The starting design was an antibody Fv modelled against a largely helical site on a DUF6922 domain-containing protein from Capnocytophaga.

Target sequence: MKSAFLDKKFRDCIHPRVFWDCNFEELDIKKDKVFIIGRVLMRGTDKEIHFIEDNFSLKEIKEAVEKSTEVDDICVNYYRKLYLYESRRK

Starting design: VH: EVQLLESGPELVRLGASVKVSCKASGYTSTFPGIYWVKQSHGKSLEWIGYIFEFLDVISYNQKFKGKATLTVDKSSSTAFMHLNSLTSEDSAVYYCARNNGPILSGRGLSYWGQGTSVTVSS VL: DIVMTQAAPSVPVTPGESVSISCRSSKSLLDNNNNKRLYWFLQRPGQSPQLLIYRASTRQSGVPDRFSGSGSGTAFTLRISKVEAEDVGVYYCMQVYNSPYTFGGGTKLDVK

The two are predicted to dock like this:
């Protein structure tokens, strides 16, 4: 239901070049969430990063970057702090 | 629309200090990370340092440690660069620059201020 | 420090022609995430630098597609197809792989 719509948006918004090392058509936005989020945050254009931020909660993004092998410490620290900052604002 | 507005030209004496400001607008979430860059007349560009107050990150080119101090005042949406003990070698145009969106590795310098001319006179 | 070298200080070009500007780094700019930590800027006369290309080959928003970047490791090229009069200025490469971040010396594009 939501997953099919999100998968279409992913394929519409994210250029396949971001995933040069795998079969883009076989990626699943739910199954491969941690990988997709981490890769797009590190390799995407500003618009592609905004797709991630618009379509996943800060909690989901934070948890993904904490598990991902695709991201650097700056990326992890940014989303950790942003999650805490926004949580305080309820 | 993203803008960086720098303070006006400065004429200062040898040995004095100067504080260059860089007011940011048009950002959407957190105050952006700010790069500072020096361009001496007829010469290439030199990176001075980088400050991202949200993450408590300050990084300096070792050449400018002790010369430049970078700060942010979030309440005024302004970043500052303080240059001390000015010599003729410090006469240059000083730019601030930022990335578009959240700070992430490998991206920056997407938007530039108009530059602040600093002239050090004897 | 990583030294960035732009061997040609200037390149003359006629409008409508294509040109390539070279940049070489003293060390590989490929990071652990397969990002090439190389920027290209244009500084038009009397203006601030303008970002053209980041990660060696990705165009900044609003940059015409006649600008393209390529290269890997230590050798990088900015190509400008069908040069226009507005492309006049100095082109700089910059590495953001290691602190201190460093710029090349610049290449002036002299449009006739």
């Amino acid at each position: 239901m939501k997953s099919a719509f999100l998968d279409k948006k992913f394929r519409d918004c994210i250029h396949p070049r971001v995933f040069w090392d795998c079969n883009f058509e076989e990626l699943d936005i739910k199954k491969d969430k941690v990988f997709i989020i981490g890769r797009v945050l590190m390799r995407g254009t500003d618009k592609e990063i905004h797709f991630i931020e618009d379509n996943f909660s800060l909690k989901e993004i934070k948890e993904a970057v904490e598990k991902s092998t695709e991201v650097d410490d700056i990326c992890v620290n940014y989303y950790r702090k942003l999650y805490l900052y926004e949580s305080r604002r309820k | 629309e993203v803008q960086l507005l720098e303070s006006g030209p400065e004429l200062v004496r040898l040995g004095a200090s100067v504080k260059v400001s860089c007011k940011a607008s048009g950002y959407t979430s957190t105050f952006p990370g700010i790069y500072w860059v020096k361009q001496s007349h007829g010469k290439s560009l030199e990176w001075i340092g980088y400050i991202f107050e949200f993450l408590d990150v300050i990084s300096y080119n070792q050449k400018f440690k002790g010369k430049a101090t970078l700060t942010v005042d979030k309440s005024s949406s302004t970043a500052f660069m303080h240059l001390n003990s000015l010599t003729s070698e410090d006469s240059a145009v000083y730019y601030c620059a930022r990335n578009n969106g959240p700070i992430l590795s490998g991206r920056g310098l997407s938007y530039w201020g108009q530059g602040t001319s600093v002239t050090v006179s004897s | 420090d990583i030294v960035m070298t732009q061997a040609a200080p200037s390149v003359p070009v006629t409008p409508g022609e294509s040109v390539s500007i070279s940049c070489r780094s003293s060390k590989s700019l490929l990071d652990n995430n397969n990002n090439k930590r190389l920027y290209w800027f244009l500084q038009r006369p009397g203006q601030s630098p303008q970002l053209l290309i980041y990660r060696a080959s990705t165009r900044q928003s609003g940059v015409p597609d006649r600008f393209s970047g390529s290269g890997s490791g230590t050798a990088f090229t900015l190509r400008i197809s069908k040069v226009e009069a507005e492309d006049v200025g100095v082109y700089y490469c910059m590495q953001v792989y290691n602190s201190p971040y460093t710029f090349g010396g610049g290449t002036k594009l002299d449009v006739k």

Nothing was measured in the laboratory; every structure and outcome here was computed. Binder residues carry H: or L: for the heavy or light chain, target residues have no prefix, and numbering runs sequentially along each chain rather than by an antibody convention.

In CDR-H2, H:Phe52, H:Phe54 and H:Leu55 gathered around Tyr78, the latter two also meeting Lys81, which formed a salt bridge with H:Asp56. From CDR-H3, H:Asn100 lay against Asp46, H:Pro102 against Tyr78 and H:Leu104 against Cys75, while H:Arg107 hydrogen-bonded to the Gly44 backbone. In the light chain, L:Asn35 and L:Arg55 engaged the Met42 and Arg43 region. Each mutant was built on, and compared with, the best design so far, here called the reference.

With H:Leu55→Glu + H:Asp56→Trp + H:Arg107→Thr, predicted binding went down. The mutant could not be placed reliably on the target. It had given up a leucine lying against Tyr78 and Lys81, the acid paired with Lys81, and the arginine that reached Gly44. Any of these losses could have mattered, and the starting design remained the reference.

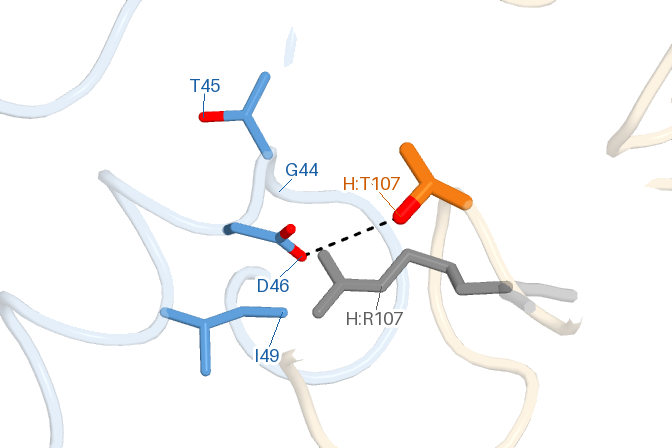
H:Arg107→Thr near Gly44, Thr45, Asp46 and Ile49, with the old side chain gray, the new one orange and target residues blue. Throughout, dashed lines are the polar contacts of just the one model drawn; the discussion ignores those that don't recur across predictions.

Under H:Phe54→Leu, the computed affinity moved downward, and again no dependable binding geometry emerged. The phenylalanine had nestled among Tyr78, Lys81, Leu82 and Tyr85, with its backbone hydrogen-bonded to Lys81. Leucine is hydrophobic too, but it is smaller and lacks a flat face, so it probably filled this space less well.

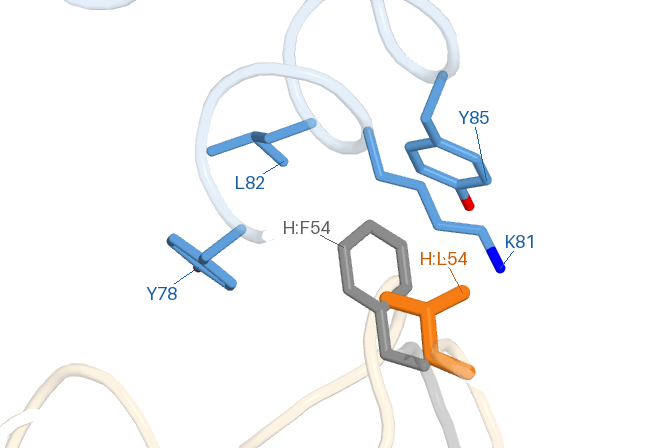
H:Phe54→Leu, laid onto the earlier pose, with Tyr78, Lys81, Leu82 and Tyr85.

When H:Phe54→Leu + H:Leu104→Val + L:Asn35→Ser was applied, binding was expected to fall. The placement was too uncertain to read new contacts from. Besides losing the ring, the mutant had shorter side chains where H:Leu104 had touched Cys75 and L:Asn35 had bonded to Arg43. Since H:Phe54→Leu was unfavorable alone, little could be concluded about its companions.

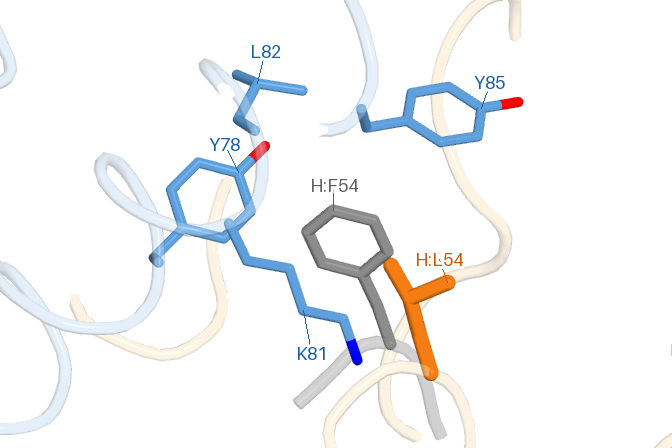
H:Phe54→Leu from the triple mutant, overlaid on the earlier pose beside Tyr78, Lys81, Leu82 and Tyr85.

Modelling H:Asn100→Gly suggested essentially unchanged binding. The asparagine had rested against Asp46, which glycine only grazed, while H:Ile103 picked up a contact with Tyr79. Either the asparagine contributed little or the new contact made up for it. The reference was retained.

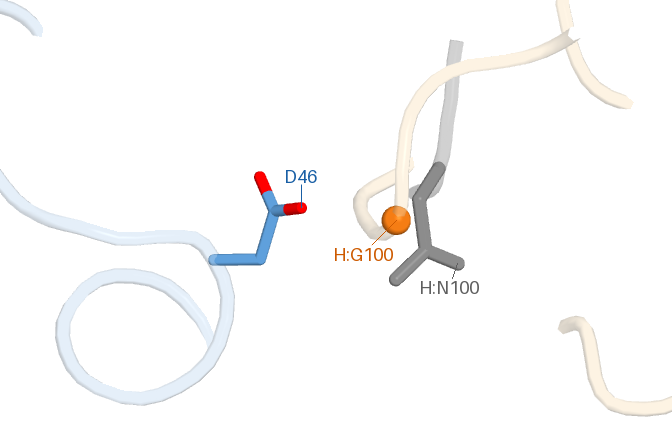
H:Asn100→Gly next to Asp46.

Taken alone, H:Ile103→Leu was predicted to bind about as tightly as the reference. Isoleucine had only brushed Ile74 and Tyr78, whereas leucine settled against Leu41, but the neighboring H:Leu104 lost Cys75. The loop seemed to have traded one hydrophobic contact for another, and the replacement was not kept.

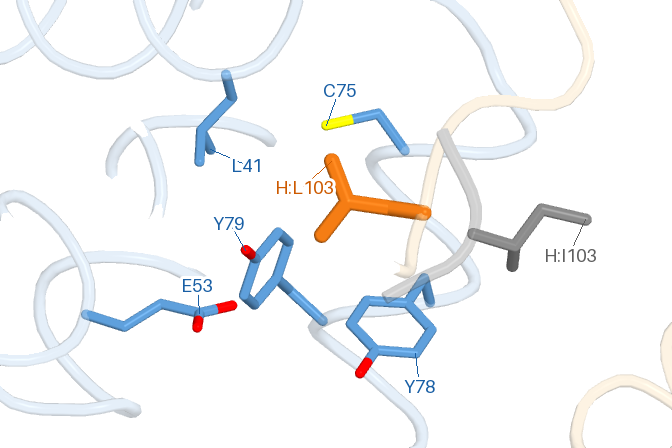
H:Ile103→Leu among Leu41, Glu53, Cys75, Tyr78 and Tyr79.

Once L:Asn33→Tyr was made, predicted recognition of the target improved. This CDR-L1 asparagine had scarcely reached Arg43. Tyrosine spread across Met42, Glu70, Val71 and Asp72, hydrogen-bonded to the Val71 backbone, and bonded to Arg43 through its own backbone. The pose shifted as well, and H:Arg107 came to lie against Ile49. A large ring apparently took up surface that the short amide had left unused. This mutant became the reference.

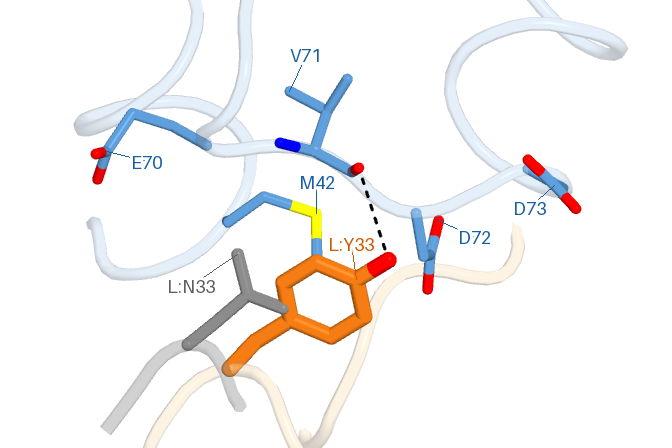
L:Asn33→Tyr with Met42, Glu70, Val71, Asp72 and Asp73.

With H:Arg107→Lys, computed binding stayed put. In the shifted pose, arginine formed a salt bridge with Asp46 and leaned on Ile49. Lysine, likewise a long chain with a positive tip, did both and added a hydrogen bond to the Gly44 backbone. That bond brought no evident benefit, so arginine stayed.

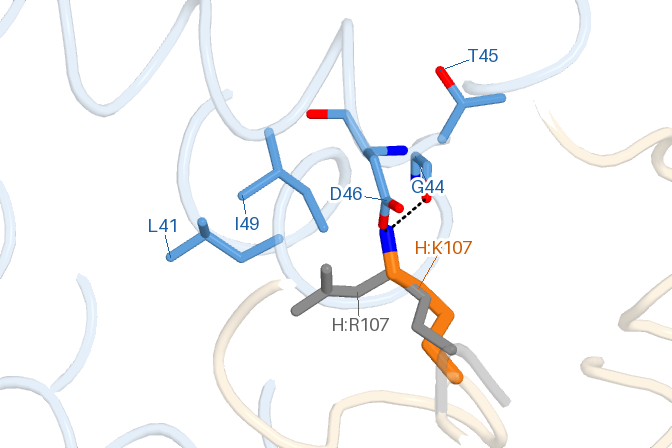
H:Arg107→Lys beside Leu41, Gly44, Thr45, Asp46 and Ile49.

Under H:Phe54→Ile, the modelled affinity dropped steeply. No credible pose remained in which to look for the ring's former contacts with Tyr78, Lys81, Leu82 and Tyr85. Isoleucine branches close to the backbone and has a shorter reach than phenylalanine. Together with the leucine result, this suggested that hydrophobicity alone was insufficient here.

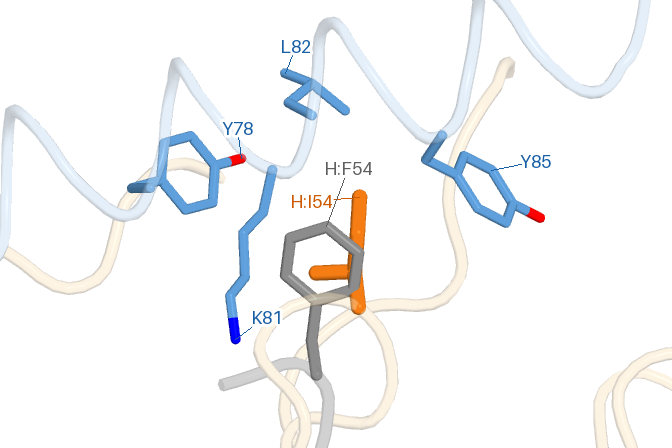
H:Phe54→Ile with Tyr78, Lys81, Leu82 and Tyr85.

Applying H:Asn100→Ser left expected binding flat. In the current reference, asparagine both touched Asp46 and hydrogen-bonded to it, and the smaller serine preserved the bond. Elsewhere, H:Arg107 left Ile49 and L:Arg55 lost a bond to the Gly44 backbone. As with glycine, the position seemed tolerant of a smaller residue, and the reference stood.

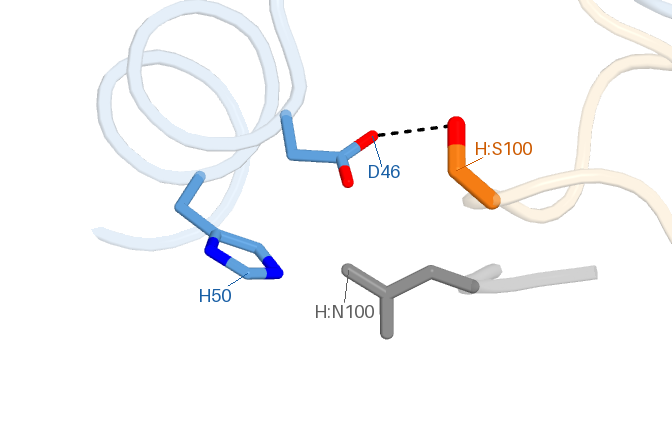
H:Asn100→Ser near Asp46 and His50.

Calculations on H:Phe54→Trp pointed to poorer binding. The mutant had no well-defined position on the target, so its contacts could not be assessed. Tryptophan keeps an aromatic face, but its double ring may have been too bulky for the space between Tyr78 and Tyr85. The site appeared to select for size and shape.

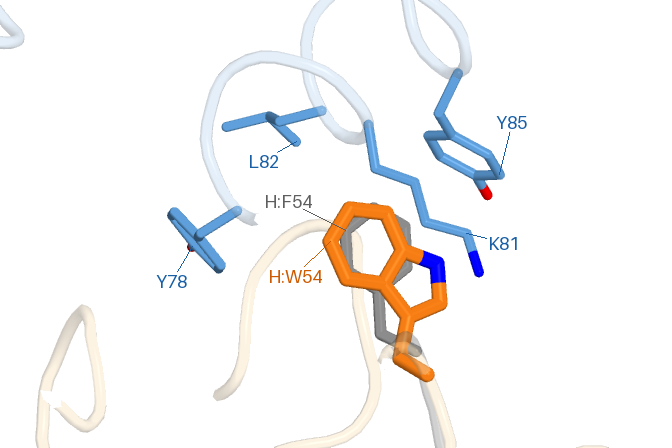
H:Phe54→Trp with Tyr78, Lys81, Leu82 and Tyr85.

On its own, H:Arg107→Gly was predicted to hold the target about as well as the reference. The salt bridge to Asp46 and the contact with Ile49 vanished, leaving only a faint approach to Asp46. L:Tyr33 also lost Met42 and its bond to Val71, and L:Arg55 its bond to Gly44. The contacts did not explain why so many losses cost so little. The reference was unchanged.

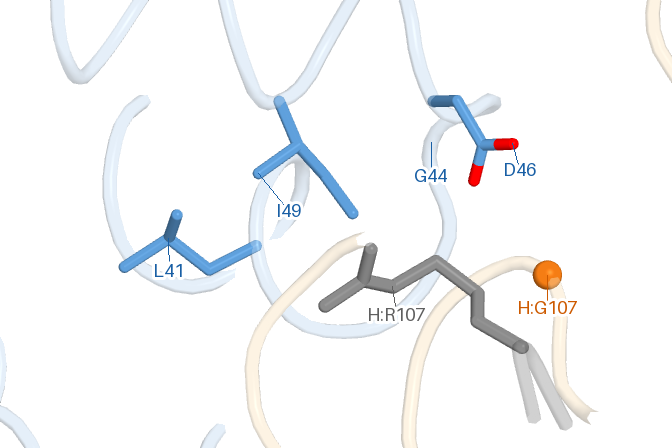
H:Arg107→Gly near Leu41, Gly44, Asp46 and Ile49.

When H:Asn100→Ser + H:Arg107→Gly + L:Asn34→Gly was introduced, modelled recognition improved. H:Ser100 kept the hydrogen bond to Asp46, and H:Gly107 bonded to the same residue through its backbone, in place of the salt bridge. L:Asn34 had skimmed Trp20 and Arg43, and glycine remained marginal. H:Ser105 gained a bond to the Leu41 backbone and L:Thr58 met Thr45, although L:Tyr33 lost its bond to Val71 and L:Arg55 its contacts with Met42 and Arg43.

Smaller side chains may have let the loops settle differently. Both heavy-chain replacements had been neutral singly and L:Asn34→Gly was never tested alone, so the gain could not be assigned to any one. All three were carried forward.

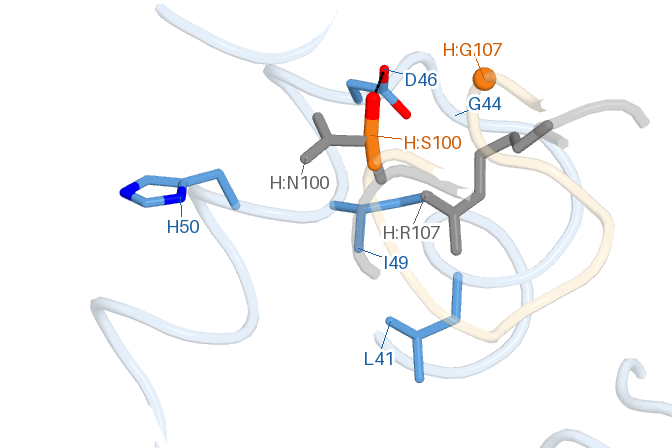
H:Arg107→Gly and H:Asn100→Ser with Leu41, Gly44, Asp46, Ile49 and His50.

With H:Phe54→Leu in this new background, predicted binding fell sharply. This time the contacts could be read: leucine still met Tyr78, Lys81 and Leu82, but lacked both the contact with Tyr85 and the backbone bond to Lys81. H:Leu55 gained Asn77, while H:Ile103 lost Cys75. This supported the inference that the phenyl ring was needed to span the whole patch.

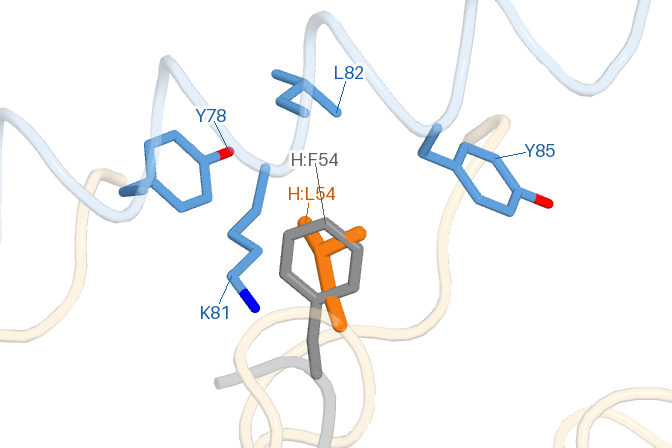
H:Phe54→Leu among Tyr78, Lys81, Leu82 and Tyr85.

Under H:Pro102→Leu + L:Tyr33→Phe + L:Asn35→Ser, the expected affinity declined. H:Leu102 still lay against Tyr78, and L:Phe33 reproduced the contacts of tyrosine, but L:Ser35 lacked the asparagine's bond to the Met42 backbone. H:Thr30 exchanged its contact with Tyr85 for a bond to Tyr78, H:Ser29 lost Glu86 and H:Ile103 lost Cys75, while L:Arg55 regained Arg43. The missing Met42 bond and a CDR-H3 loosened by losing proline were plausible causes, though neither was isolated.

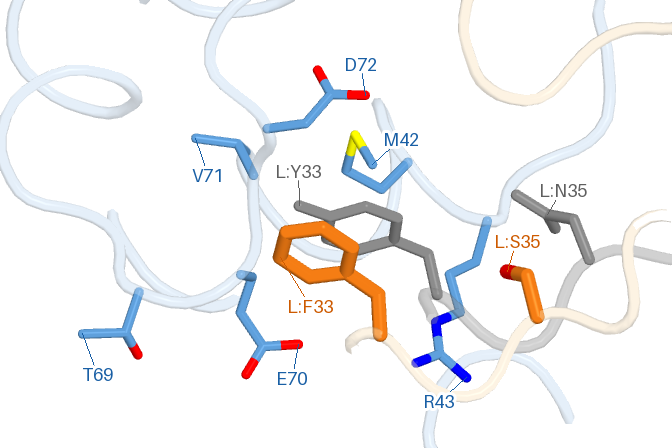
L:Tyr33→Phe and L:Asn35→Ser near Met42, Arg43, Glu70, Val71 and Asp72.

When H:Phe31→Arg was applied, computed binding went down by a wide margin. This CDR-H1 phenylalanine had made no consistent contact with the target, and arginine merely grazed Tyr78. L:Arg55 gained Arg43, but H:Ser29 lost its bond to Glu86 and L:Thr58 parted from Thr45. These changes hardly accounted for so large a drop. The ring may have supported the binder's own loops, a role that a flexible, charged side chain would fill poorly.

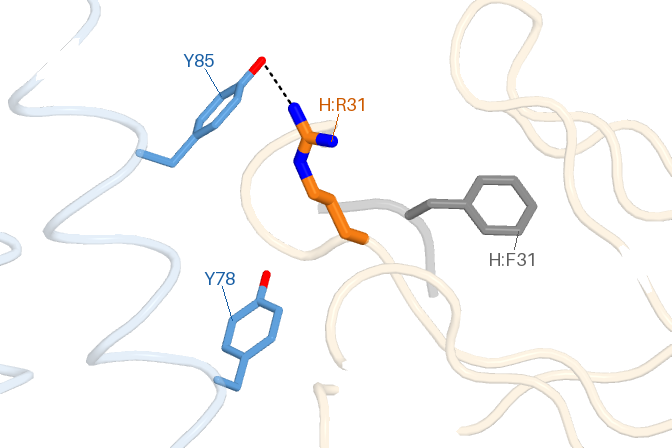
H:Phe31→Arg near Tyr78 and Tyr85, with the old binder laid onto the new pose.

Modelling H:Gly101→His indicated better binding. Glycine had offered no lasting contact, whereas histidine hydrogen-bonded to Glu53 and rested against Tyr78. Its polar ring seemed well suited to a spot bordered by an acid and an aromatic. H:Leu104 also gained Leu41 and Ile49, and H:Leu55 gained Asn77. Together these apparently outweighed the loss of the H:Asp56 salt bridge to Lys81, the H:Ser29 bond to Glu86 and the H:Thr30 contact with Tyr85. The mutant became the reference.

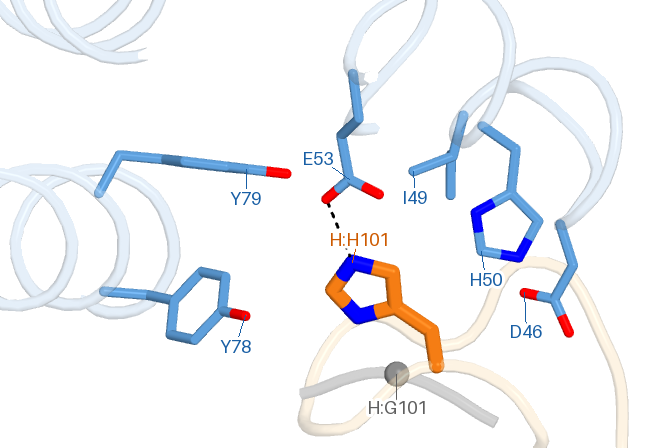
H:Gly101→His among Asp46, Ile49, His50, Glu53, Tyr78 and Tyr79.

By itself, H:Phe54→Glu was predicted to bind less tightly than the reference. Although glutamate might have paired with Lys81, it only brushed that residue and abandoned Tyr78, Leu82 and Tyr85. CDR-H3 made new contacts with Asp46, Ile49 and Tyr78, but H:Ile103 lost Ile74 and H:Leu104 lost Leu41 and Cys75. A carboxylate was presumably a poor match for this mostly nonpolar patch.

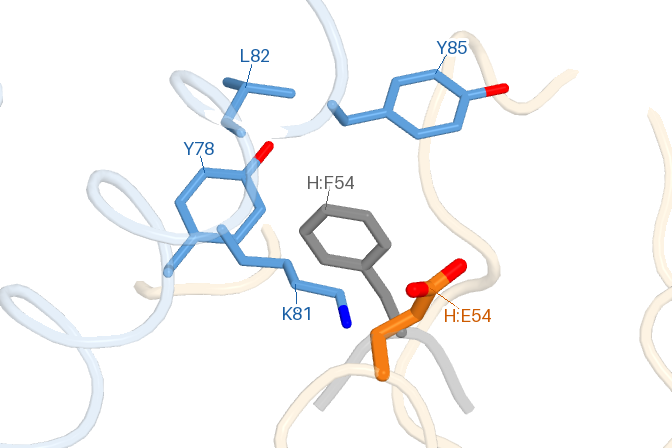
H:Phe54→Glu with Tyr78, Lys81, Leu82 and Tyr85.

Once L:Tyr33→Asn restored the original residue, computed recognition deteriorated. The backbone bond to Arg43 survived, but the ring's contact with Met42 did not. H:His101 moved from Tyr78 toward Ile49 and Glu53, H:Ile103 lost Ile74, and H:Leu104 lost Leu41. The H:Asp56 salt bridge to Lys81 returned without rescuing the mutant. The tyrosine thus seemed to help seat the wider interface.

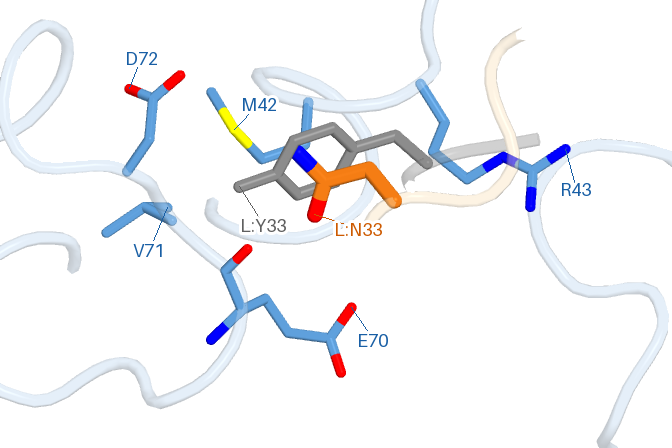
L:Tyr33→Asn with Met42, Arg43, Glu70, Val71 and Asp72.

The best design overall therefore carried H:Asn100→Ser + H:Gly101→His + H:Arg107→Gly + L:Asn33→Tyr + L:Asn34→Gly. It was predicted to bind far better than the starting design, although its modelled interface was only moderately certain.

Final design: VH: EVQLLESGPELVRLGASVKVSCKASGYTSTFPGIYWVKQSHGKSLEWIGYIFEFLDVISYNQKFKGKATLTVDKSSSTAFMHLNSLTSEDSAVYYCARNSHPILSGGGLSYWGQGTSVTVSS VL: DIVMTQAAPSVPVTPGESVSISCRSSKSLLDNYGNKRLYWFLQRPGQSPQLLIYRASTRQSGVPDRFSGSGSGTAFTLRISKVEAEDVGVYYCMQVYNSPYTFGGGTKLDVK

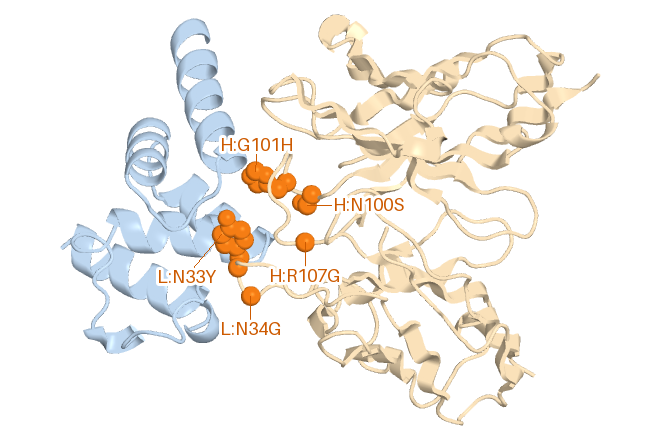
The whole final complex, with the target pale blue, the binder pale orange and side chains that differ from the start as orange spheres.

Above all, the predictions favored phenylalanine at H:54, spanning Tyr78, Lys81, Leu82 and Tyr85, with H:Phe52 and H:Leu55 alongside. They favored tyrosine over asparagine at L:33, against Met42, and histidine at H:101, where a polar ring could serve both Glu53 and Tyr78. In the final model, hydrophobic H:Ile103 and H:Leu104 together covered Leu41, Ile49, Ile74, Cys75, Tyr78 and Tyr79. The target's backbone from Met42 to Gly44 took hydrogen bonds from L:Asn35 and L:Arg55, though the latter sat close to the like-charged Arg17.

Asp46 could be met by the backbone of H:Gly106 and H:Gly107, and small residues at H:100, H:107 and L:34 were favored as a set. Neither the salt bridge to Asp46 nor that to Lys81 appeared necessary. The changes to avoid, on these predictions, were an aliphatic, acidic or larger aromatic side chain at H:54, a return to the short amide at L:33, and arginine in place of H:Phe31, even though that ring had no steady contact with the target.